# Fitting an antibody to the helical face of a PCRF domain protein

The target was a bacterial PCRF domain-containing protein, possibly a single domain of a longer chain. Its site was a mostly helical surface with a short connecting loop, mixing charged side chains with aromatic and other hydrophobic ones.

Target sequence: MAAPATVARRIDASLRDLEAEVSFLPQLAAYWPEESETAQVSYMLEWDELMDRLRGLERDYRSGQMTSEQAERYRALLRKLEEALPIIERLGLTRPPVTLQP

The binder was an antibody Fv, with VH and VL each numbered sequentially along the chain.

Starting design: VH: QVQLQESGPGLVAPSQSLSITCTVSGFSLTSHVINWVRQPPGKGLEWLGMIYGGGLTAYNSALKSRLSISKDNSKSQVFLKMNSLHTDDTARYYCARRLFNSFEYWGQGTTVTVSS VL: DIVLTQSPASLSASVGETVTITCRASGNSWSIYAWYQQKQGKSPQLLVYYAERLRDGVPSRFSGSGSGTQYSLKINSLQPDDFGSYYCQHVRNDLFTFGGGTKLEIK

Here is the predicted structure of the unmutated complex.
């Protein structure tokens, strides 16, 4: 059963932001050694916030709050996250706190 | 809903100090970076500085000696102070929340006129 | 400090035309780019981030591109709502700089 419009917009926004940041990780890895410590810590904190939103997406997925299109985007996102694990680990970013192979 | 709103003095005399408050809602200041940007009338955008979730600050090097950014996390407020004003500091002042490497959420801005 | 040179500073164009705005950084360091639209009397709005990704709700006739120190915003088939000012922005080490802006006016 699809969620109300407010919840649907939150799901779309979280998918959008996660998709963008995960796609950027290879470029970030190239710049990372040249970033200041303050910039690195700031990115890590924003990444942690993004990981909290990812926990929310997992709950939305398991509870049937996603449309078919959103669920397919979510599954594709999980595959991209799994592929990015080596970069995430190397940069010291929080590992995705969800099941990557649902 | 993420919202930011600036509140400032409107008119200030030269050589005095400017104080502007950015009040935020819909998120915590402890986990987000707030930036200040100004725009003189008919001119472009100028980044002024930022305050991190942990309280560290960074500033536009050209203005650093006159700027101070601070916050009160419990009141959801960020403060911009600028000393030694002159008429070139007349501008609309914005606060904005950073989304990683860009500014997705902006306040409406508040106009400050520096005039005798 | 990095200087962003944005060109042209102003541009007159007709509805239906295609325009391109450019942004060039001084120096040889890496940078991350975004583009903003500002309609008269309003706050800036993010259009493009990470050089080429459109924010949700931005029409596909907008596109960002570029690499190294030179980046472009292209607007195909101009609409009346597209007139206003456009700014590029870059960031390095959490230090932000805006280009000088491009005022896009109806011819």
């Amino acid at each position: 059963m699809a969620a109300p419009a407010t919840v649907a917009r939150r799901i779309d926004a979280s998918l959008r932001d996660l998709e963008a940041e995960v796609s950027f990780l290879p470029q970030l890895a190239a710049y990372w050694p040249e970033e200041s410590e303050t910039a690195q810590v700031s990115y890590m904190l924003e990444w942690d916030e993004l990981m909290d939103r990812l926990r929310g997406l997992e709950r939305d997925y398991r509870s049937g709050q996603m449309t078919s299109e959103q669920a397919e985007r979510y599954r594709a996102l999980l595959r991209k996250l799994e592929e990015a694990l080596p970069i995430i680990e190397r940069l010291g970013l929080t590992r995705p706190p969800v099941t990557l192979q649902p | 809903q993420v919202q930011l709103q600036e509140s400032g003095p409107g008119l200030v005399a030269p050589s005095q100090s400017l104080s502007i408050t950015c009040t935020v809602s819909g998120f915590s200041l402890t986990s987000h970076v707030i930036n200040w940007v100004r725009q003189p009338p008919g001119k472009g955008l100028e980044w002024l500085g930022m305050i991190y979730g942990g309280g560290l600050t960074a500033y536009n090097s050209a203005l650093k000696s006159r700027l101070s950014i601070s916050k009160d996390n419990s009141k959801s407020q960020v403060f911009l102070k600028m000393n030694s004003l002159h008429t070139d500091d007349t501008a609309r002042y914005y606060c904005a929340r950073r989304l990683f490497n860009s500014f997705e959420y902006w306040g409406q801005g508040t106009t400050v006129t520096v005039s005798s | 400090d990095i200087v962003l040179t944005q060109s042209p500073a102003s541009l007159s164009a007709s509805v239906g035309e295609t325009v391109t705005i450019t942004c060039r950084a001084s120096g040889n360091s890496w940078s991350i780019y975004a583009w903003y639209q500002q309609k008269q009397g309003k706050s800036p709005q993010l259009l493009v981030y990470y050089a080429e990704r459109l924010r949700d709700g931005v029409p596909s006739r907008f596109s960002g591109s570029g690499s190294g120190t030179q980046y472009s915003l292209k607007i195909n088939s101009l609409q009346p709502d597209d007139f206003g000012s456009y700014y590029c922005q870059h960031v390095r080490n959490d230090l932000f700089t805006f280009g000088g802006g491009t005022k896009l006016e109806i011819k």

Every structure and every effect on binding described here was computed, and none was measured. Each variant was built on and compared with the baseline, the best design up to that point.

## The CDR loops across the helices

The first variant changed VL Tyr50, in CDR2, to Arg, and the modelled interaction got much weaker. The tyrosine had donated a hydrogen bond to the target's Glu21 while its ring lay against Glu21 and Phe24. Arginine might seem a natural partner for a glutamate, but the variant could not be placed reliably on the target. A flexible, charged chain was probably a poor substitute for a flat ring whose hydroxyl was already in position.

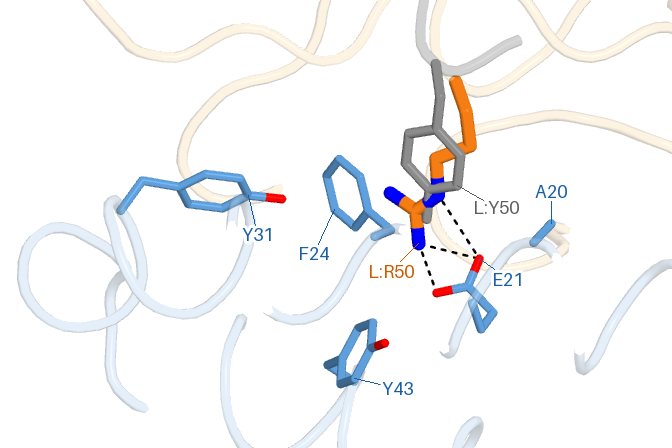
VL Tyr50 to Arg near target Ala20, Glu21 and Phe24, with the old side chain in gray, the new one in orange and target residues in blue. Here and below, any dashes link polar atoms that lie close in one sampled model; the text follows the consensus of the predictions, so the two can differ.

The next variant combined VH Phe100 to Leu with VL Asp56 to Asn, Asn93 to Arg and Asp94 to Asn. Its predicted effect was strongly negative. VH Phe100, in CDR3, had nestled among the target's Glu21, Tyr43, Glu46, Trp47 and Leu50, a space that leucine would fill less fully. VL Asp56, in CDR2, had formed a salt bridge with target Arg16. In VL CDR3, Asn93 had hydrogen bonded to the backbone of target Ser36, and Asp94 had rested on Ala39. No dependable binding geometry emerged, and the blame could not be assigned to one mutation.

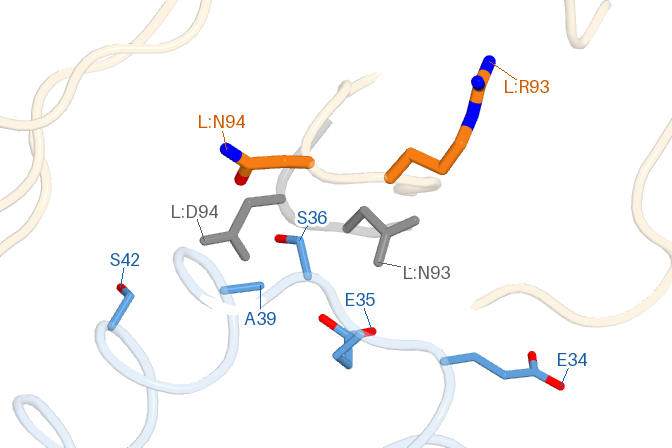
VL Asn93 to Arg and Asp94 to Asn, laid onto the earlier design's pose beside target Glu35, Ser36 and Ala39.

With VH Tyr52 to Asn and Arg98 to Ser, plus VL Tyr50 to Phe and Asp56 to Glu, the modelled interface deteriorated sharply. VH Tyr52, in CDR2, had covered the target's Thr38 and Ser42. VH Arg98, in CDR3, had hydrogen bonded to Ser42 and paired with Glu46, and serine offered neither its reach nor its charge. On VL, phenylalanine lacked the hydroxyl that had engaged target Glu21, while glutamate lengthened the acid facing Arg16. The position of this variant on the target was uncertain, and any of these changes could have contributed.

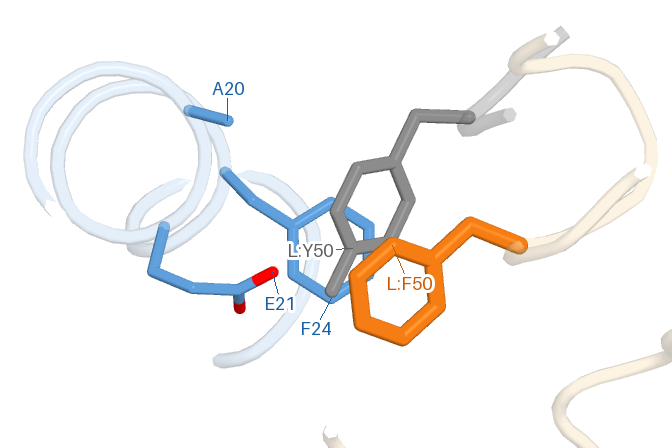
VL Tyr50 to Phe beside target Ala20, Glu21 and Phe24.

## VL CDR2 and its neighbours

Changing VL Arg53, in CDR2, to Phe made the modelled interaction weaker. Both side chains leaned on the target's Ala20. Elsewhere, VL Trp30 reached target Gln27 and VL Tyr49 gained a hydrogen bond to Asp17, so the contacts did not explain the decline. One possibility was that a positive charge suited the surroundings, which included target Glu19.

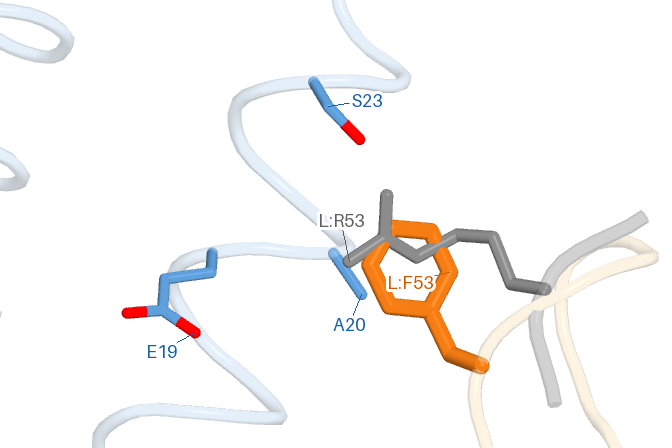
VL Arg53 to Phe next to target Glu19, Ala20 and Ser23.

Another variant carried VH Ser31 to Leu alongside VL Arg53 to Gln, Asp56 to Asn and Asp94 to Glu. The predicted effect was negative and large. VH Ser31, in CDR1, had only grazed the target's Glu49, and leucine brought hydrophobic bulk toward that acid. The VL mutations neutralized the residue over target Ala20, removed the charge that paired with Arg16 and lengthened the side chain at Ala39. Without a trustworthy arrangement of the complex, their separate effects stayed unknown.

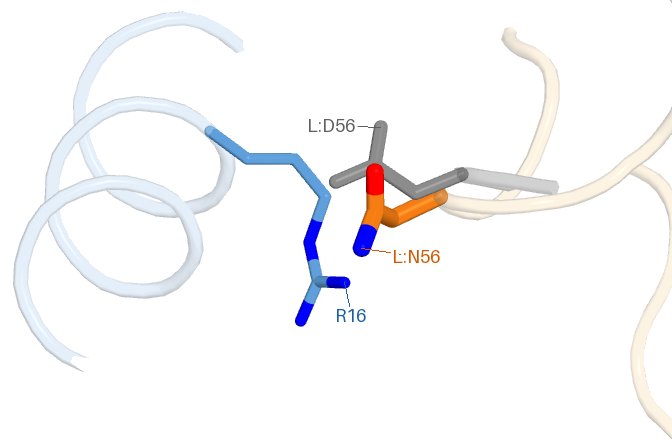
VL Asp56 to Asn, laid onto the earlier design's pose near target Arg16.

VH Glu104 to Tyr came together with VL Tyr49 to Gly, Arg53 to Lys and Asp56 to Val, and the modelled interaction became far weaker. VH Glu104, in CDR3, and VL Asp56 had both formed salt bridges with the target's Arg16, and neither replacement was charged. Glycine also removed the framework ring of VL Tyr49 from target Ala20, where lysine shortened the neighbouring basic side chain. The variant found no convincing placement. Leaving Arg16 without its acidic partners was a plausible cause, though this combination could not isolate it.

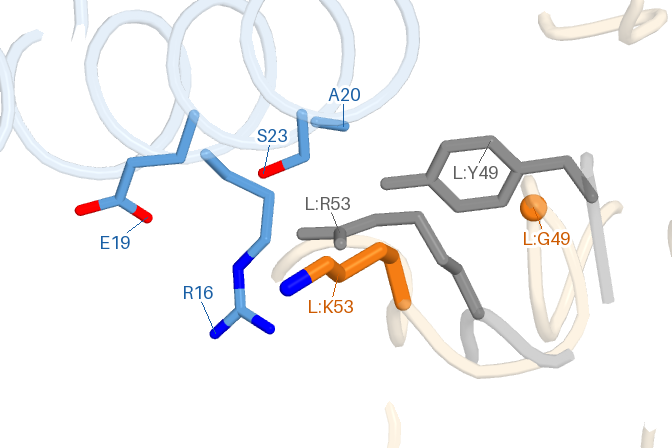
VL Arg53 to Lys and Tyr49 to Gly, with target Arg16, Glu19, Ala20 and Ser23.

## Polar side chains around the rim

When VL Asn93 alone was changed to Ala, the modelled interface deteriorated greatly. The asparagine's hydrogen bond to the backbone of target Ser36 disappeared, and alanine merely brushed Glu34 and Glu35. VH Phe100 also lost touch with target Trp47. New VH contacts, from Tyr52 to target Ala39, Leu56 to Thr38 and Asn101 to Tyr31, did not compensate. The small amide seemed to help position the whole antibody by holding the target's loop.

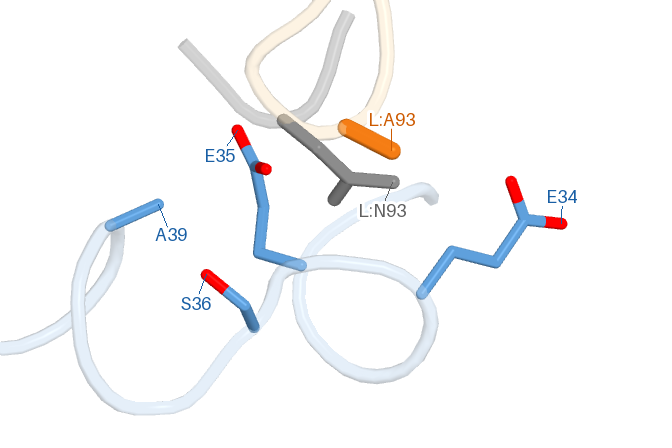
VL Asn93 to Ala beside target Glu34, Glu35, Ser36 and Ala39.

Shortening VH Glu104 to Asp had a strongly negative predicted effect. The glutamate had paired with the target's Arg16 while sitting close to the like charge of Asp17. Aspartate kept the charge but had one methylene less, and the complex could no longer be modelled with confidence. The shorter acid may have struggled to reach Arg16 while still facing repulsion from Asp17.

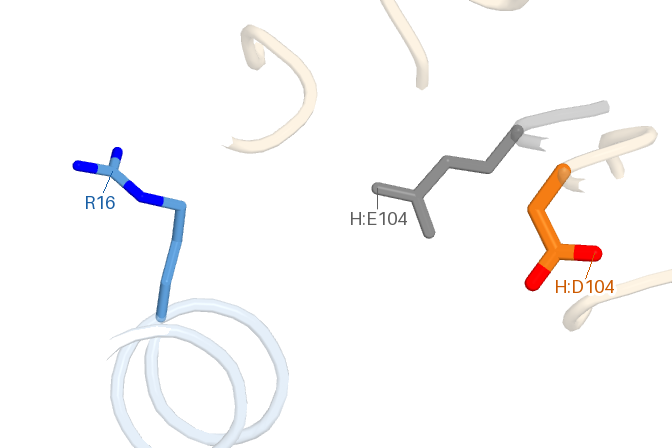
VH Glu104 to Asp near target Arg16.

For VL Arg53 to His, the predicted effect was negative. Histidine kept the contact with target Ala20 and added a hydrogen bond to Ser23, so the contacts again offered no explanation. Like phenylalanine, it replaced a long, charged chain with a largely neutral ring, which suggested that length or charge mattered here. The baseline was still the starting design.

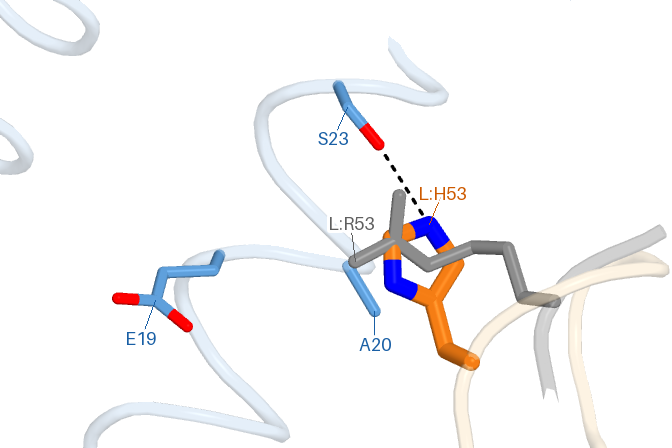
VL Arg53 to His among target Glu19, Ala20 and Ser23.

## VH CDR2 and the loops near the target's acids

Changing VH Tyr52 to His made the modelled interaction stronger. Tyrosine had touched the target's Thr38 and Ser42, whereas histidine met both and also Val41 and Leu45. The smaller ring apparently settled more closely against this helix, although VL Tyr49 lost its contact with target Ala20. This variant became the baseline.

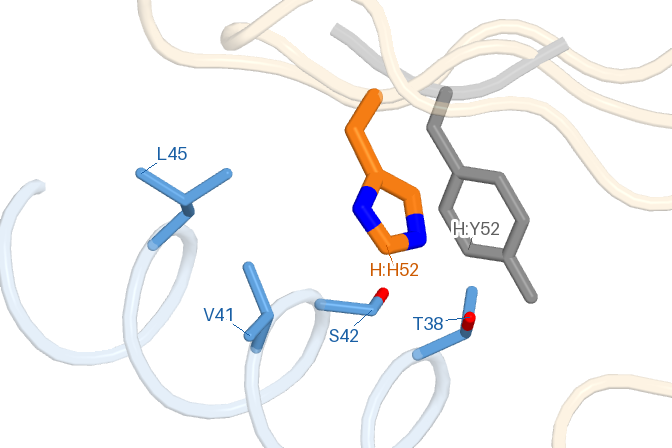
VH Tyr52 to His against target Thr38, Val41, Ser42 and Leu45.

With VL Ser29, in CDR1, changed to Lys, the modelled interface deteriorated. Neither residue made a lasting contact with the target, so the added positive charge found no stable partner in nearby Glu34. VL Trp30 gained a contact with target Ala30, which left the decline unexplained. The serine was kept.

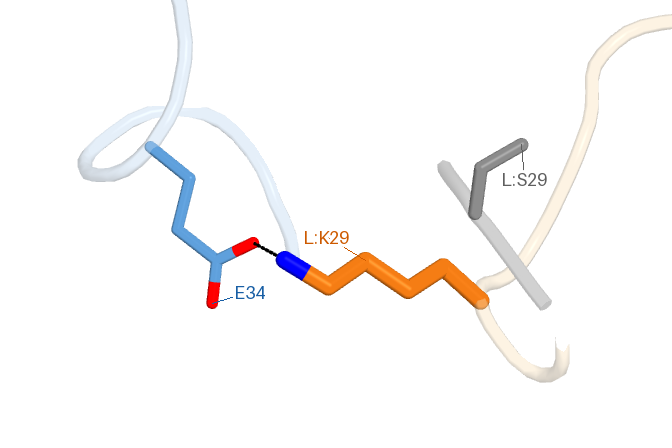
VL Ser29 to Lys, with target Glu34.

VH Ser102 to Arg, in CDR3, had a positive predicted effect. Serine had made no consistent contact, but arginine formed salt bridges with the target's Asp17 and Glu21. Its long chain and broad, charged tip suited a pair of acids lying one helical turn apart. VL contacts grew too, with Trp30 meeting target Ala30, Tyr50 meeting Ala20 and Arg92 meeting Tyr31. Arg102 joined His52 in the baseline.

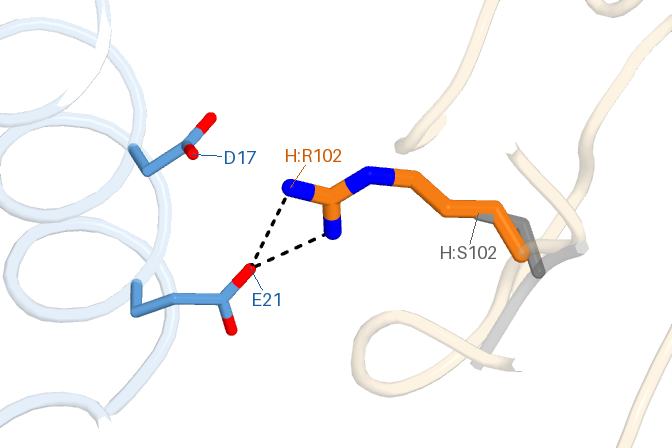
VH Ser102 to Arg with target Asp17 and Glu21.

Replacing VL Asp94 with Ser left the modelled interaction essentially unchanged. In this baseline, the aspartate rested on the target's Ala39 and also hydrogen bonded to Ser42. Serine kept only the Ala39 contact, suggesting that the hydrogen bond and the charge contributed little. The mutation was not carried forward.

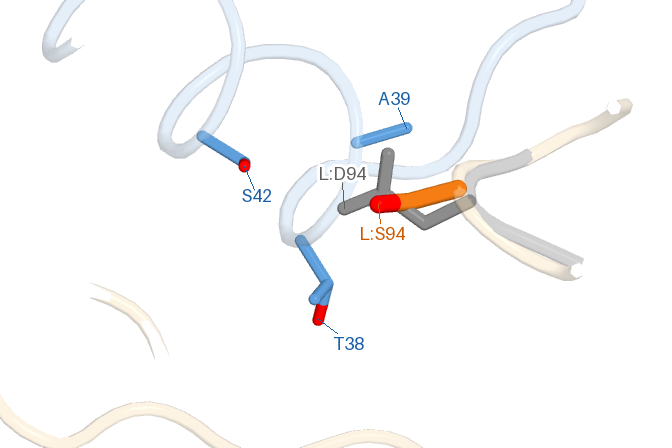
VL Asp94 to Ser near target Thr38, Ala39 and Ser42.

## The loops around the target's aromatic patch

One variant brought together VH Gly53 to Leu and Asn101 to Phe with VL Trp30 to Gly and Ile32 to Pro. The modelled interface improved. In VH CDR2, leucine turned a glancing approach to target Leu45 into hydrophobic packing. In VH CDR3, phenylalanine lay against target Phe24 and Tyr43, where asparagine had only skimmed Phe24.

In VL CDR1, glycine gave up the tryptophan's contacts with target Ala30 and Tyr31 but made a backbone hydrogen bond to Gln27, while proline preserved the isoleucine's contacts with Phe24 and Tyr31. Elsewhere, VH His52 gained a hydrogen bond to target Ser42, VL Tyr49 returned to Ala20 and VL Arg92 left Tyr31. Better coverage of hydrophobic surface was a reasonable explanation, but the credit belonged to the set, and all four mutations entered the baseline.

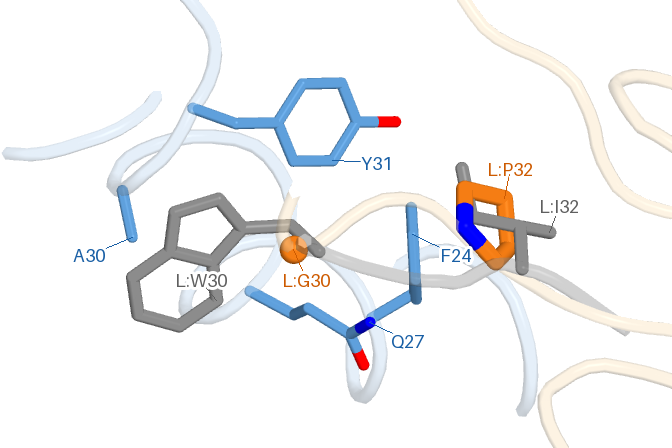
VL Ile32 to Pro and Trp30 to Gly beside target Phe24, Gln27, Ala30 and Tyr31.

Combining VH Val33 to Tyr, Leu99 to Tyr and Phe100 to Lys with VL Gly30 to Met made the modelled interaction weaker. VH Lys100 still met the target's Glu21, Tyr43 and Glu46, and gained a hydrogen bond to the Glu46 backbone, but it lost Trp47 and Leu50. Its neighbour Tyr99 touched Glu46, whereas the leucine had touched Asp17. In VH CDR1, Tyr33 kept the valine's Glu46 contact and hydrogen bonded to the backbone of Ser42, while VH Arg98 lost its own bond to Ser42. VL Met30 traded the Gln27 hydrogen bond for contact with Ala30.

Putting a charge in place of the ring in a partly hydrophobic pocket may have been costly, though that change was not tested alone. The baseline stayed as it was.

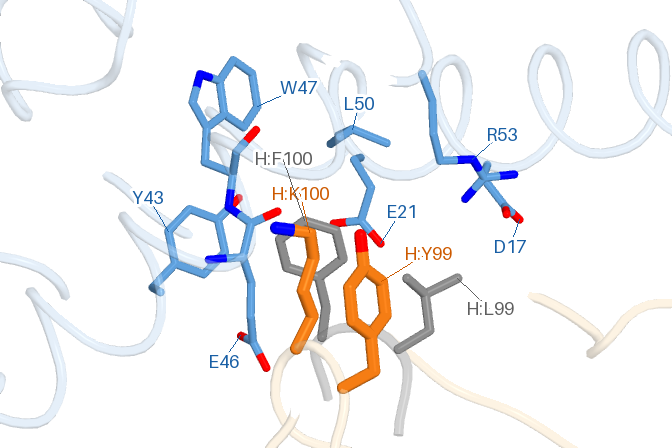
VH Phe100 to Lys and Leu99 to Tyr among target Asp17, Glu21, Tyr43, Glu46, Trp47 and Leu50.

VL Ser29 to Glu had a roughly neutral predicted effect. Serine had by now come within slight reach of target Tyr31, and glutamate made no lasting contact. VL Arg92 regained Tyr31 while VL Asn93 lost its packing against Ser36. As with lysine, a charge at this position found no partner, and the serine stayed.

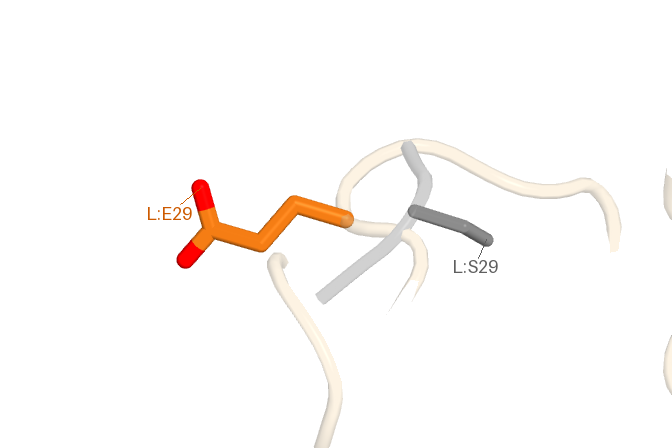
VL Ser29 to Glu, with no target residue close enough to be drawn.

## The assembled interface

The best design carried VH Tyr52 to His, Gly53 to Leu, Asn101 to Phe and Ser102 to Arg, together with VL Trp30 to Gly and Ile32 to Pro. Its modelled interaction was far stronger than that of the starting design, and its interface was predicted with confidence.

Final design: VH: QVQLQESGPGLVAPSQSLSITCTVSGFSLTSHVINWVRQPPGKGLEWLGMIHLGGLTAYNSALKSRLSISKDNSKSQVFLKMNSLHTDDTARYYCARRLFFRFEYWGQGTTVTVSS VL: DIVLTQSPASLSASVGETVTITCRASGNSGSPYAWYQQKQGKSPQLLVYYAERLRDGVPSRFSGSGSGTQYSLKINSLQPDDFGSYYCQHVRNDLFTFGGGTKLEIK

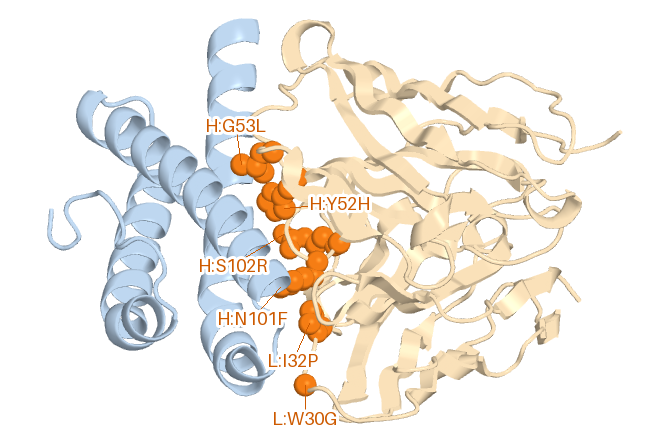
The whole final complex, with the target in pale blue, the binder in pale orange and side chains that differ from the start as orange spheres.

## What the target wanted from a binder

The predictions favored an aromatic centre. VH Phe100 sat against the target's Tyr43, Trp47 and Leu50, VH Phe101 covered Phe24 and Tyr43, and VL Tyr50 combined ring packing on Phe24 with a hydrogen bond to Glu21. Alongside, a compact, polar ring at VH 52 suited the helix around target Ser42. Leucine at VH 53, glycine at VL 30 and proline at VL 32 were supported only as a group with Phe101.

Around that centre, the predictions favored polar side chains with partners in reach: arginine at VH 102 for target Asp17 and Glu21, arginine at VH 98 for Glu46, an acid at VL 56 for Arg16, and asparagine at VL 93 for the Ser36 backbone. Glutamate was preferred to aspartate at VH 104 in the starting design, although its salt bridge to Arg16 was absent from the final model.

The changes to avoid, by these predictions, were arginine at VL 50, phenylalanine or histidine at VL 53, alanine at VL 93, the shorter acid at VH 104 and lysine at VL 29. Serine at VL 94 and glutamate at VL 29 were tolerated but brought no predicted gain.